The starting design is a 93-residue minibinder modelled against a histidine phosphatase family protein from Halobacteria archaeon AArc-m2/3/4. Structures and outcomes alike come from computer prediction, with no assay behind them.

Target sequence: MSTVVVVRHGETAWTRDGRVQGWAPVPLTERGRTQARRTGDYLATAFEIDRLVSSDLLRCFETASLVGERLDPAVRFRTDPAWRERDFGLYQGLADRTIDEVLRPRLESDASGPNPAPESGPGPLIENARGESWVDVHRRVLEAWASLVDSLEGETVAIVTHTGPITNLLAEIEGLDPADPAAVPCDVGSVHVVDVDTDAGPRVVRQNVLEHLRR

Starting binder: MTKKDMKIGRKIFRYMYEAGLGDEEAAKKAIELIKKNKDNEELGSTLLGAFYAYANNEITYNYVKKYLKYAKKFDDEGADKVLKKLEEKKKKQ

Predicted starting complex, target first:
Amino acid sequence: MSTVVVVRHGETAWTRDGRVQGWAPVPLTERGRTQARRTGDYLATAFEIDRLVSSDLLRCFETASLVGERLDPAVRFRTDPAWRERDFGLYQGLADRTIDEVLRPRLESDASGPNPAPESGPGPLIENARGESWVDVHRRVLEAWASLVDSLEGETVAIVTHTGPITNLLAEIEGLDPADPAAVPCDVGSVHVVDVDTDAGPRVVRQNVLEHLRR
Amino acid sequence: MTKKDMKIGRKIFRYMYEAGLGDEEAAKKAIELIKKNKDNEELGSTLLGAFYAYANNEITYNYVKKYLKYAKKFDDEGADKVLKKLEEKKKKQ
């Protein structure tokens, strides 16, 4: 039995303001840094973390660094770009409410490709929007997951990542629709726990844990 | 990476972000820390990968370009290598 603990990064100014982040290098707020430290304290108390992996985007690297300060010095830390958020291209910085349909991780068609032009967004930037499709994100996240699972030998691994990877991973494990916002809630600073049995496979045992952030 | 490596990396990332907003002194600090840690291949690979990811996006490209402009004053060879890769990628797009 191995355990994988999946963490969404702490607050940034853009999560607070409801703006699309993607690959933008937005740092944690002071509150986001506090959330990361509390997450680290929680992980150190609730688990025996053997490895720490994070997205290499600033908000996740910073979260993982602060989490790691709370963990056993022997814990090895690595970054893996497979755990990045979706590259939202030219949508980055826009209010997420204005492009809600683009934000939903629909996997039913690869025909849309990278970011389609939204009907109500900025005209010139929309026509040249680049980035990834949700199918691209799904594929790279699940390939990284499969590789991680193959390497597990009764270990506990923490992964610091973003909403897109968490939603797609947990929905895949549980056979849920990642585009349904009620299926995989994923708040800032949340912790999600997956048990991996060699025979039975992965199972989500806790999701959207937020109790460590309340005081 | 070790806890020390992660702390150093976090400082470098924040200085690079500040430099991208126009803070030339932050760019100097980032380059000084990068040079002091040049033999740490894992940290270097992490920083380069994330930096290249930021450069692949039209919105974040100007942030990276501004950082590199300042960084060239302090590490000309490294900045030029990255700038050449970015310009080649823009031409293909």

The binder's first helix lies along the target helix bearing Leu58, Phe61, Glu62 and Glu69. Its third and fourth helices reach the target's loops around Trp23, Pro25, Arg84 and Leu90. Each candidate edits the parent, the best binder so far, initially the starting design.

## Candidate 1

Problem: Binder Ile12 has no stable partner, while Ile59 rests against target Leu90. What would you expect p.Ile12Lys/p.Ile59Leu to do to binding?

Solution: Probably weaken it greatly. No reliable binding arrangement emerges. Lysine may disturb the binder's own packing, or leucine may fit differently; the effects cannot be separated.

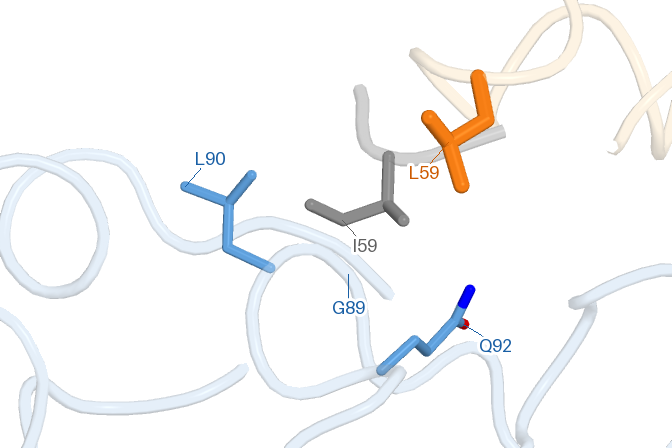
The edit p.Ile59Leu, overlaid on the parent's pose near target Gly89, Leu90 and Gln92, with the old side chain gray, the new orange and the target blue. The close-ups each come from a single predicted structure, whose polar contacts are dashed; the discussion ignores those that don't recur across predictions.

## Candidate 2

Problem: Binder Ala50 grazes target Asp56 and Arg84. What happens to predicted binding with p.Ala50Gly?

Solution: It gets weaker. Gly50 only grazes Asp56, and the binder shifts, losing contacts with target Trp23 and Ala24 while reaching Leu125 and Glu127. Glycine may loosen helix 3.

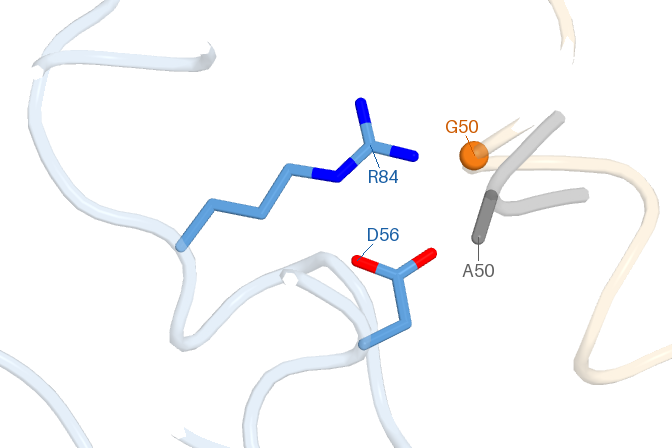
The edit p.Ala50Gly beside target Asp56 and Arg84.

## Candidate 3

Problem: Binder Arg10 touches target Glu62, hydrogen-bonds to Ser65 and forms a salt bridge with Glu69; binder Ala53 meets target Trp23. Keep or toss p.Arg10Glu/p.Ala53Phe?

Solution: Toss; predicted binding worsens sharply, with no dependable placement. The target's glutamates could repel Glu10, and Phe53 could be too bulky.

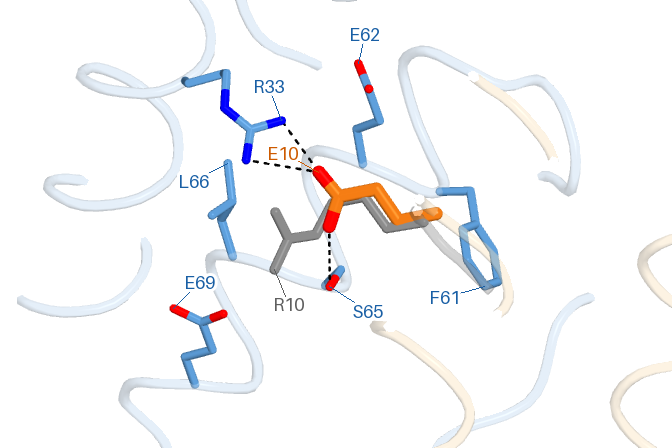
The edit p.Arg10Glu near target Glu62, Ser65 and Glu69.

## Candidate 4

Problem: Binder Phe13 lies against target Leu58 and Phe61, and binder Ala53 against target Trp23. Would p.Phe13Trp/p.Ala53Arg help or hurt?

Solution: Hurt, and badly, in the prediction. The binder finds no convincing position. Both side chains grow, so either might crowd the interface.

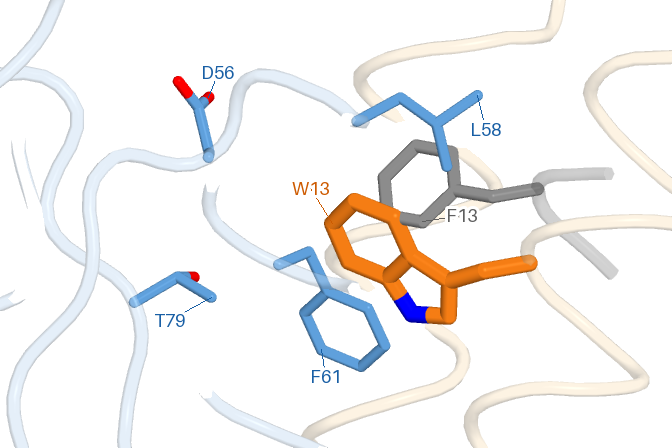
The edit p.Phe13Trp near target Leu58 and Phe61.

## Candidate 5

Problem: Binder Phe13 again starts against target Leu58 and Phe61. True or false: p.Phe13His would favor binding.

Solution: False; it is predicted to disfavor binding, and the placement becomes uncertain. A smaller, more polar ring probably suits this hydrophobic patch less well.

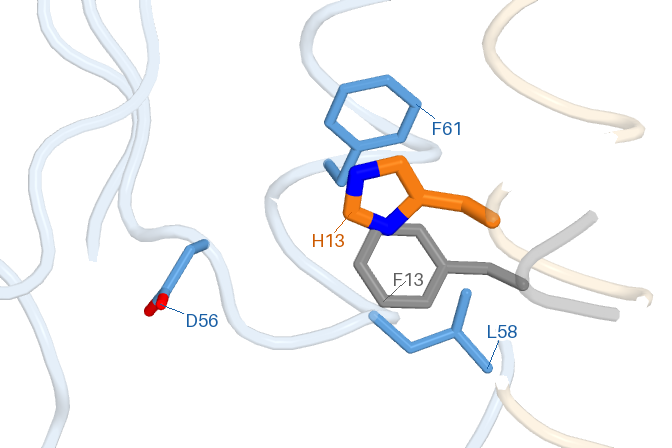
The edit p.Phe13His near target Asp56, Leu58 and Phe61.

## Candidate 6

Problem: Binder Ala50 skims target Asp56 and Arg84; binder Asn57 hydrogen-bonds to target Asp87, Gln92 and the Gly89 backbone. What would you expect from p.Ala50Val/p.Asn57Pro?

Solution: Probably much weaker binding, with no trustworthy arrangement. Proline cannot reproduce asparagine's side-chain hydrogen bonds, and branched valine may crowd its site.

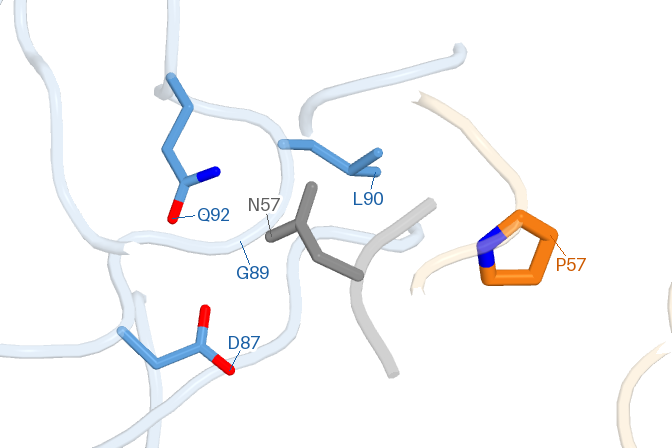
The edit p.Asn57Pro, overlaid on the parent's pose near target Asp87, Gly89 and Gln92.

## Candidate 7

Problem: Binder Tyr17 rests on target Pro25 and Pro27, and binder Ala53 on target Trp23. What happens with p.Tyr17Met/p.Ala53Ile?

Solution: Predicted binding falls steeply, and the model cannot settle the complex. Methionine gives up a ring well suited to stacking on prolines. Enlarging position 53 is also suspect, though never tested alone.

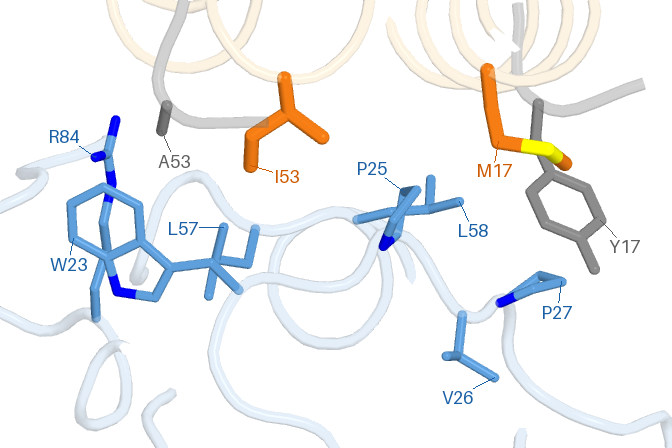
The edits p.Tyr17Met/p.Ala53Ile near target Trp23, Pro25 and Pro27.

## Candidate 8

Problem: Binder Arg10 engages target Glu62, Ser65 and Glu69, while binder Ala50 brushes target Asp56 and Arg84. Keep or toss p.Arg10Val/p.Ala50Ser?

Solution: Keep; predicted binding improves greatly, making this the parent. Val10 nestles against target Phe61 and Glu62, and Ser50 hydrogen-bonds to the Asp56 backbone. Binder Lys7 takes over the salt bridge to Glu69. Compact packing and the added hydrogen bond may both contribute.

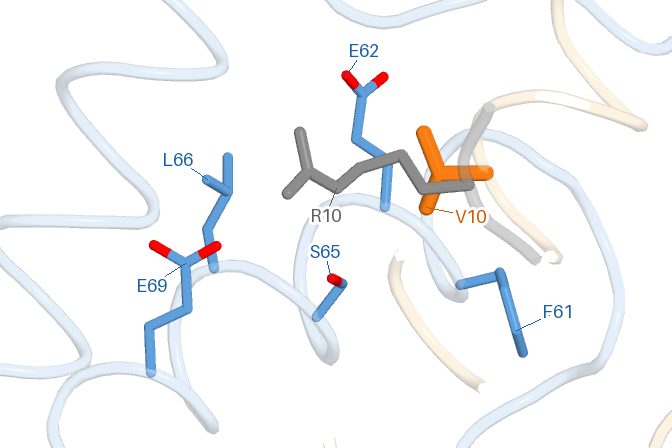
The edit p.Arg10Val near target Phe61, Glu62 and Glu69.

## Candidate 9

Problem: Binder Gly9 just reaches target Phe61. Binder Arg14 pairs with target Glu62 and hydrogen-bonds to the Leu28 backbone, but sits near the like-charged Arg33. Would p.Gly9Trp/p.Arg14Tyr help or hurt?

Solution: Hurt severely, by prediction, leaving no credible placement. Tryptophan may not fit where glycine sat, although this pair cannot assign blame.

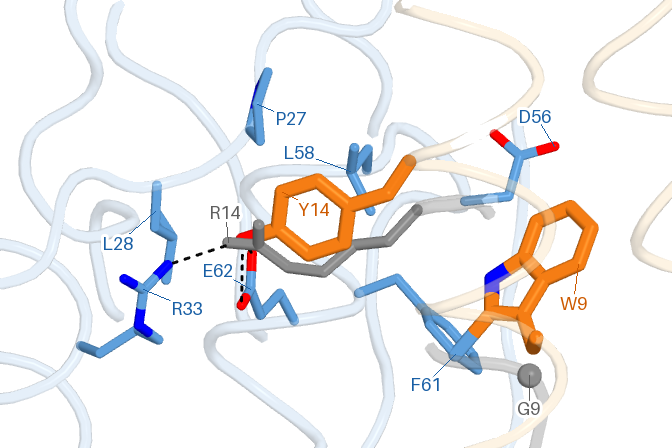
The edits p.Gly9Trp/p.Arg14Tyr near target Arg33, Phe61 and Glu62.

## Candidate 10

Problem: Binder Phe13 contacts target Leu58 and Phe61, and binder Tyr54 contacts target Pro25. True or false: p.Phe13Trp/p.Tyr54Phe would favor binding.

Solution: False; computed binding weakens. Both rings keep their partners and Trp13 also reaches target Asp56, but the binder shifts. The larger ring or the missing hydroxyl could be responsible.

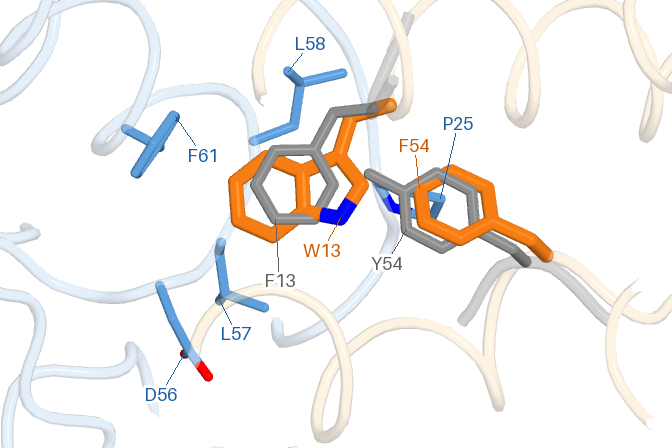
The edits p.Phe13Trp/p.Tyr54Phe near target Pro25, Leu58 and Phe61.

## Candidate 11

Problem: Binder Met6 lies against target Ala64, Ser65 and Phe77; binder Thr46 touches target Phe61 and hydrogen-bonds to Thr79. What would you expect from p.Met6Val/p.Thr46Arg?

Solution: Probably far weaker binding, without a reliable arrangement. Valine may lack methionine's reach, and arginine may fit threonine's site poorly.

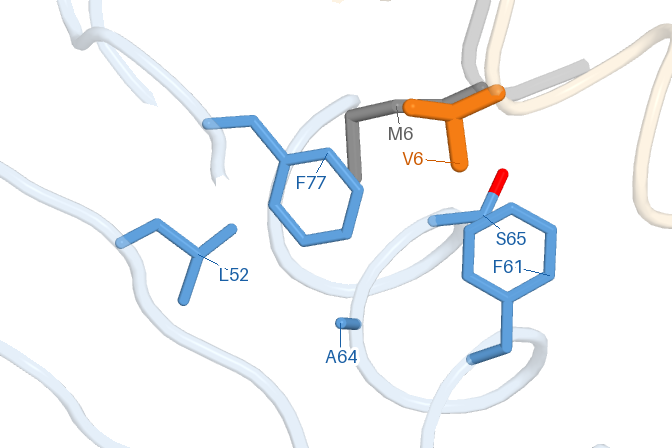
The edit p.Met6Val near target Ala64, Ser65 and Phe77.

## Candidate 12

Problem: Binder Gly49 hydrogen-bonds through its backbone to target Arg84, while binder Tyr63 now has no lasting partner. What happens with p.Gly49Ser/p.Tyr63Phe?

Solution: Predicted binding improves, and this becomes the parent. The binder shifts, and Ser49 keeps the Arg84 bond while adding one to target Asp56. Phe63 stays unengaged, so serine is the likelier contributor, though it is not tested alone.

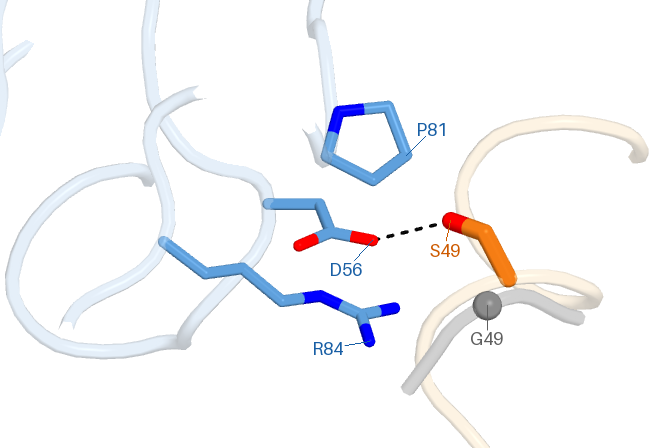
The edit p.Gly49Ser near target Asp56, Pro81 and Arg84.

## Candidate 13

Problem: Binder Met1 rests against target Phe61 and Phe77, sharing a backbone hydrogen bond with the latter. Keep or toss p.Met1Lys?

Solution: Toss; predicted binding worsens. Lys1 holds no stable contact, and a new hydrogen bond from binder Tyr54 to the target's Leu58 backbone apparently cannot compensate. The aromatic patch probably prefers a hydrophobic partner.

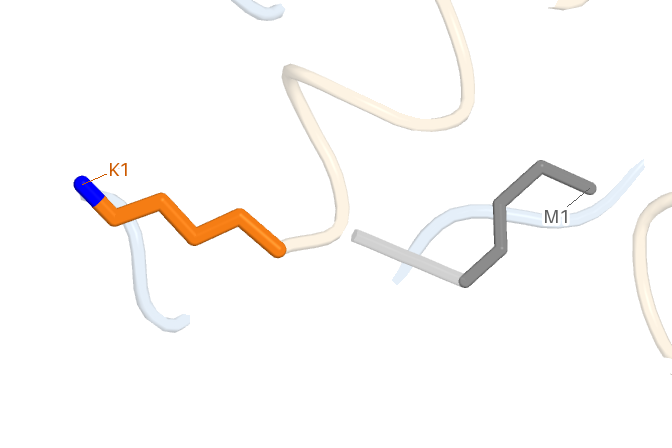
The edit p.Met1Lys, with the parent overlaid on the new pose and no target residue close enough to draw.

## Candidate 14

Problem: Binder Glu88, in helix 5, has no persistent target contact. Would p.Glu88Asp help or hurt?

Solution: Neither, really, in the prediction, so the parent stays. The binder shifts, but Asp88 also goes unpartnered. Shortening an unengaged acid probably matters little.

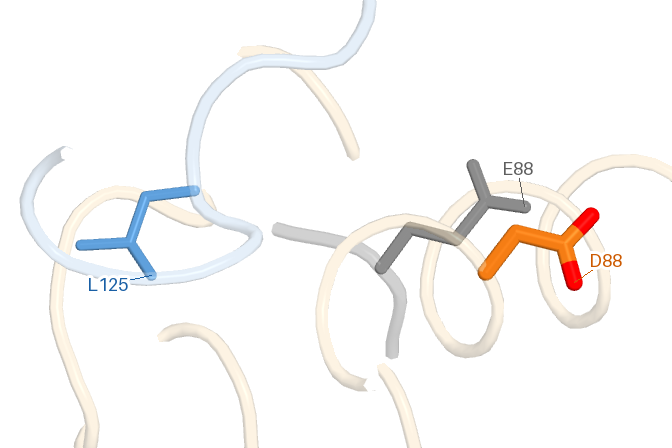
The edit p.Glu88Asp near target Leu125.

## Candidate 15

Problem: Binder Thr46 meets target Phe61 and Thr79, and binder Ser50 hydrogen-bonds to target Asp56. True or false: p.Thr46Gly/p.Ser50Val would favor binding.

Solution: False; predicted binding drops sharply. Gly46 loses contact, Val50 merely skims Asp56, and the shifted binder loses Ser49's bond to target Arg84. Removing both hydroxyls plausibly unseats helix 3.

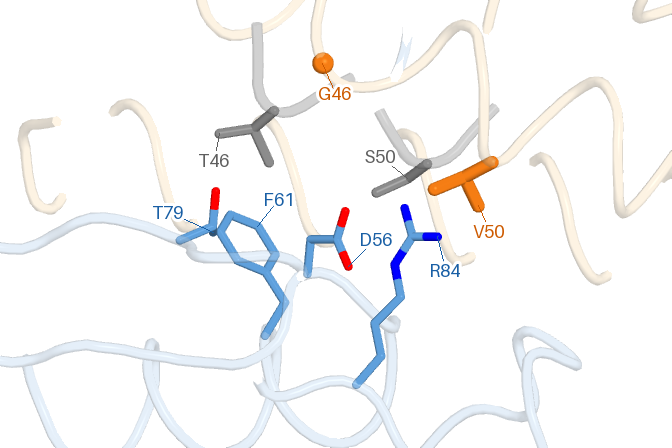
The edits p.Thr46Gly/p.Ser50Val near target Asp56, Phe61, Thr79 and Arg84.

## Candidate 16

Problem: Binder Arg14 contacts target Leu28, Leu58 and Glu62, with target Arg33 nearby. What would you expect p.Arg14Tyr alone to do?

Solution: Probably strengthen binding, and it becomes the parent. Tyr14 lies against target Pro27, Leu58 and Glu62 and hydrogen-bonds to Arg33 and Glu62; binder Tyr52 also reaches target Trp23. Added packing and relief of charge repulsion likely outweigh the lost salt bridge. This points to Trp9 as the trouble in candidate 9, although that parent differed.

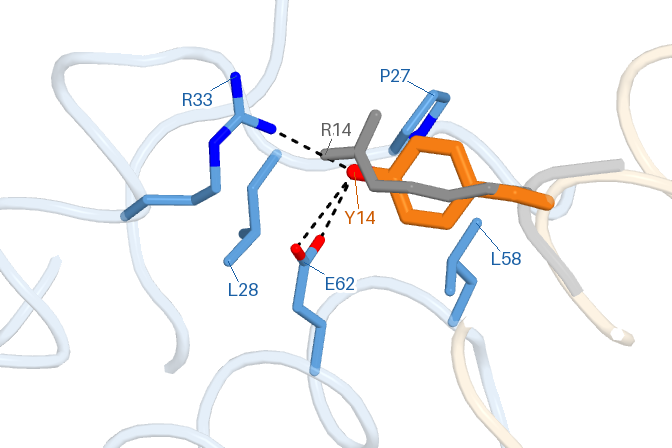
The edit p.Arg14Tyr near target Pro27, Arg33, Leu58 and Glu62.

## Candidate 17

Problem: Binder Val10 sits against target Phe61 and Glu62. What happens with p.Val10Thr?

Solution: Nothing really; predicted binding is roughly unchanged, and the parent stays. Thr10 keeps both partners, suggesting that the compact, branched shape matters more than being entirely nonpolar.

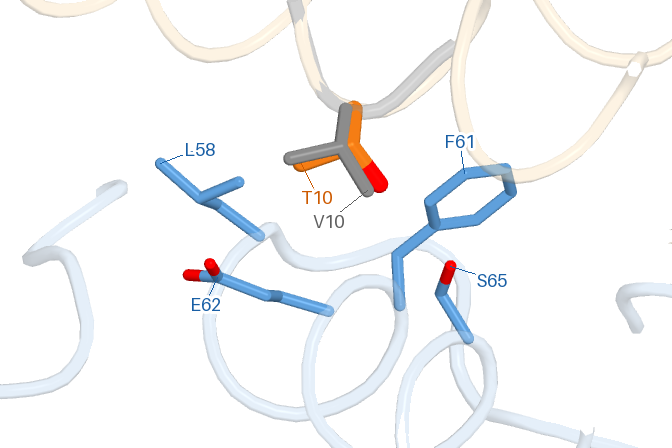
The edit p.Val10Thr near target Phe61 and Glu62.

## What the target wants

The best design is candidate 16, carrying p.Arg10Val/p.Arg14Tyr/p.Gly49Ser/p.Ala50Ser/p.Tyr63Phe. It is predicted to bind far better than the start, through a confidently modelled interface.

Final binder: MTKKDMKIGVKIFYYMYEAGLGDEEAAKKAIELIKKNKDNEELGSTLLSSFYAYANNEITYNFVKKYLKYAKKFDDEGADKVLKKLEEKKKKQ

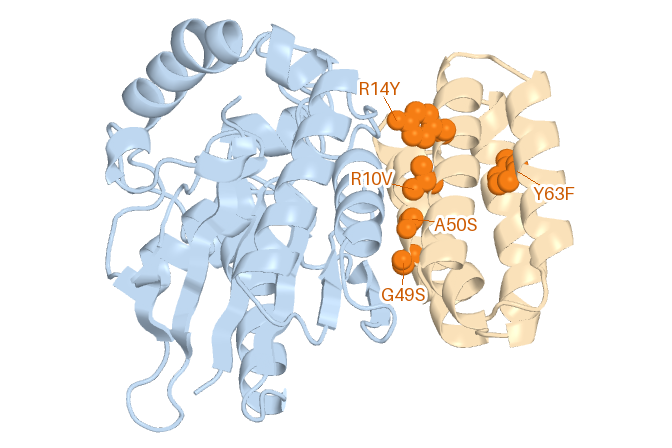
The final complex, with the target pale blue, the binder pale orange and side chains differing from the start as orange spheres.

The predictions favor hydrophobic cover around target Phe61 and Phe77: methionine at binder position 1, phenylalanine at 13 and compact valine or threonine at 10, with Met6 alongside. At binder position 14 they favor tyrosine, whose hydroxyl can serve both target Arg33 and Glu62. Binder Tyr17 and Tyr54 cover the target's neighboring prolines, and binder Lys7 pairs with target Glu69.

Along helix 3, they favor small hydroxyl-bearing residues: binder Thr46 against target Thr79, and binder Ser49 and Ser50 beside target Asp56.

They disfavor lysine at binder position 1, histidine at 13 and glycine at 50. On the weaker evidence of paired edits, they also argue against bulk at 9, 13 or 53, an acid at 10, valine at 50, proline at 57 and replacing Thr46.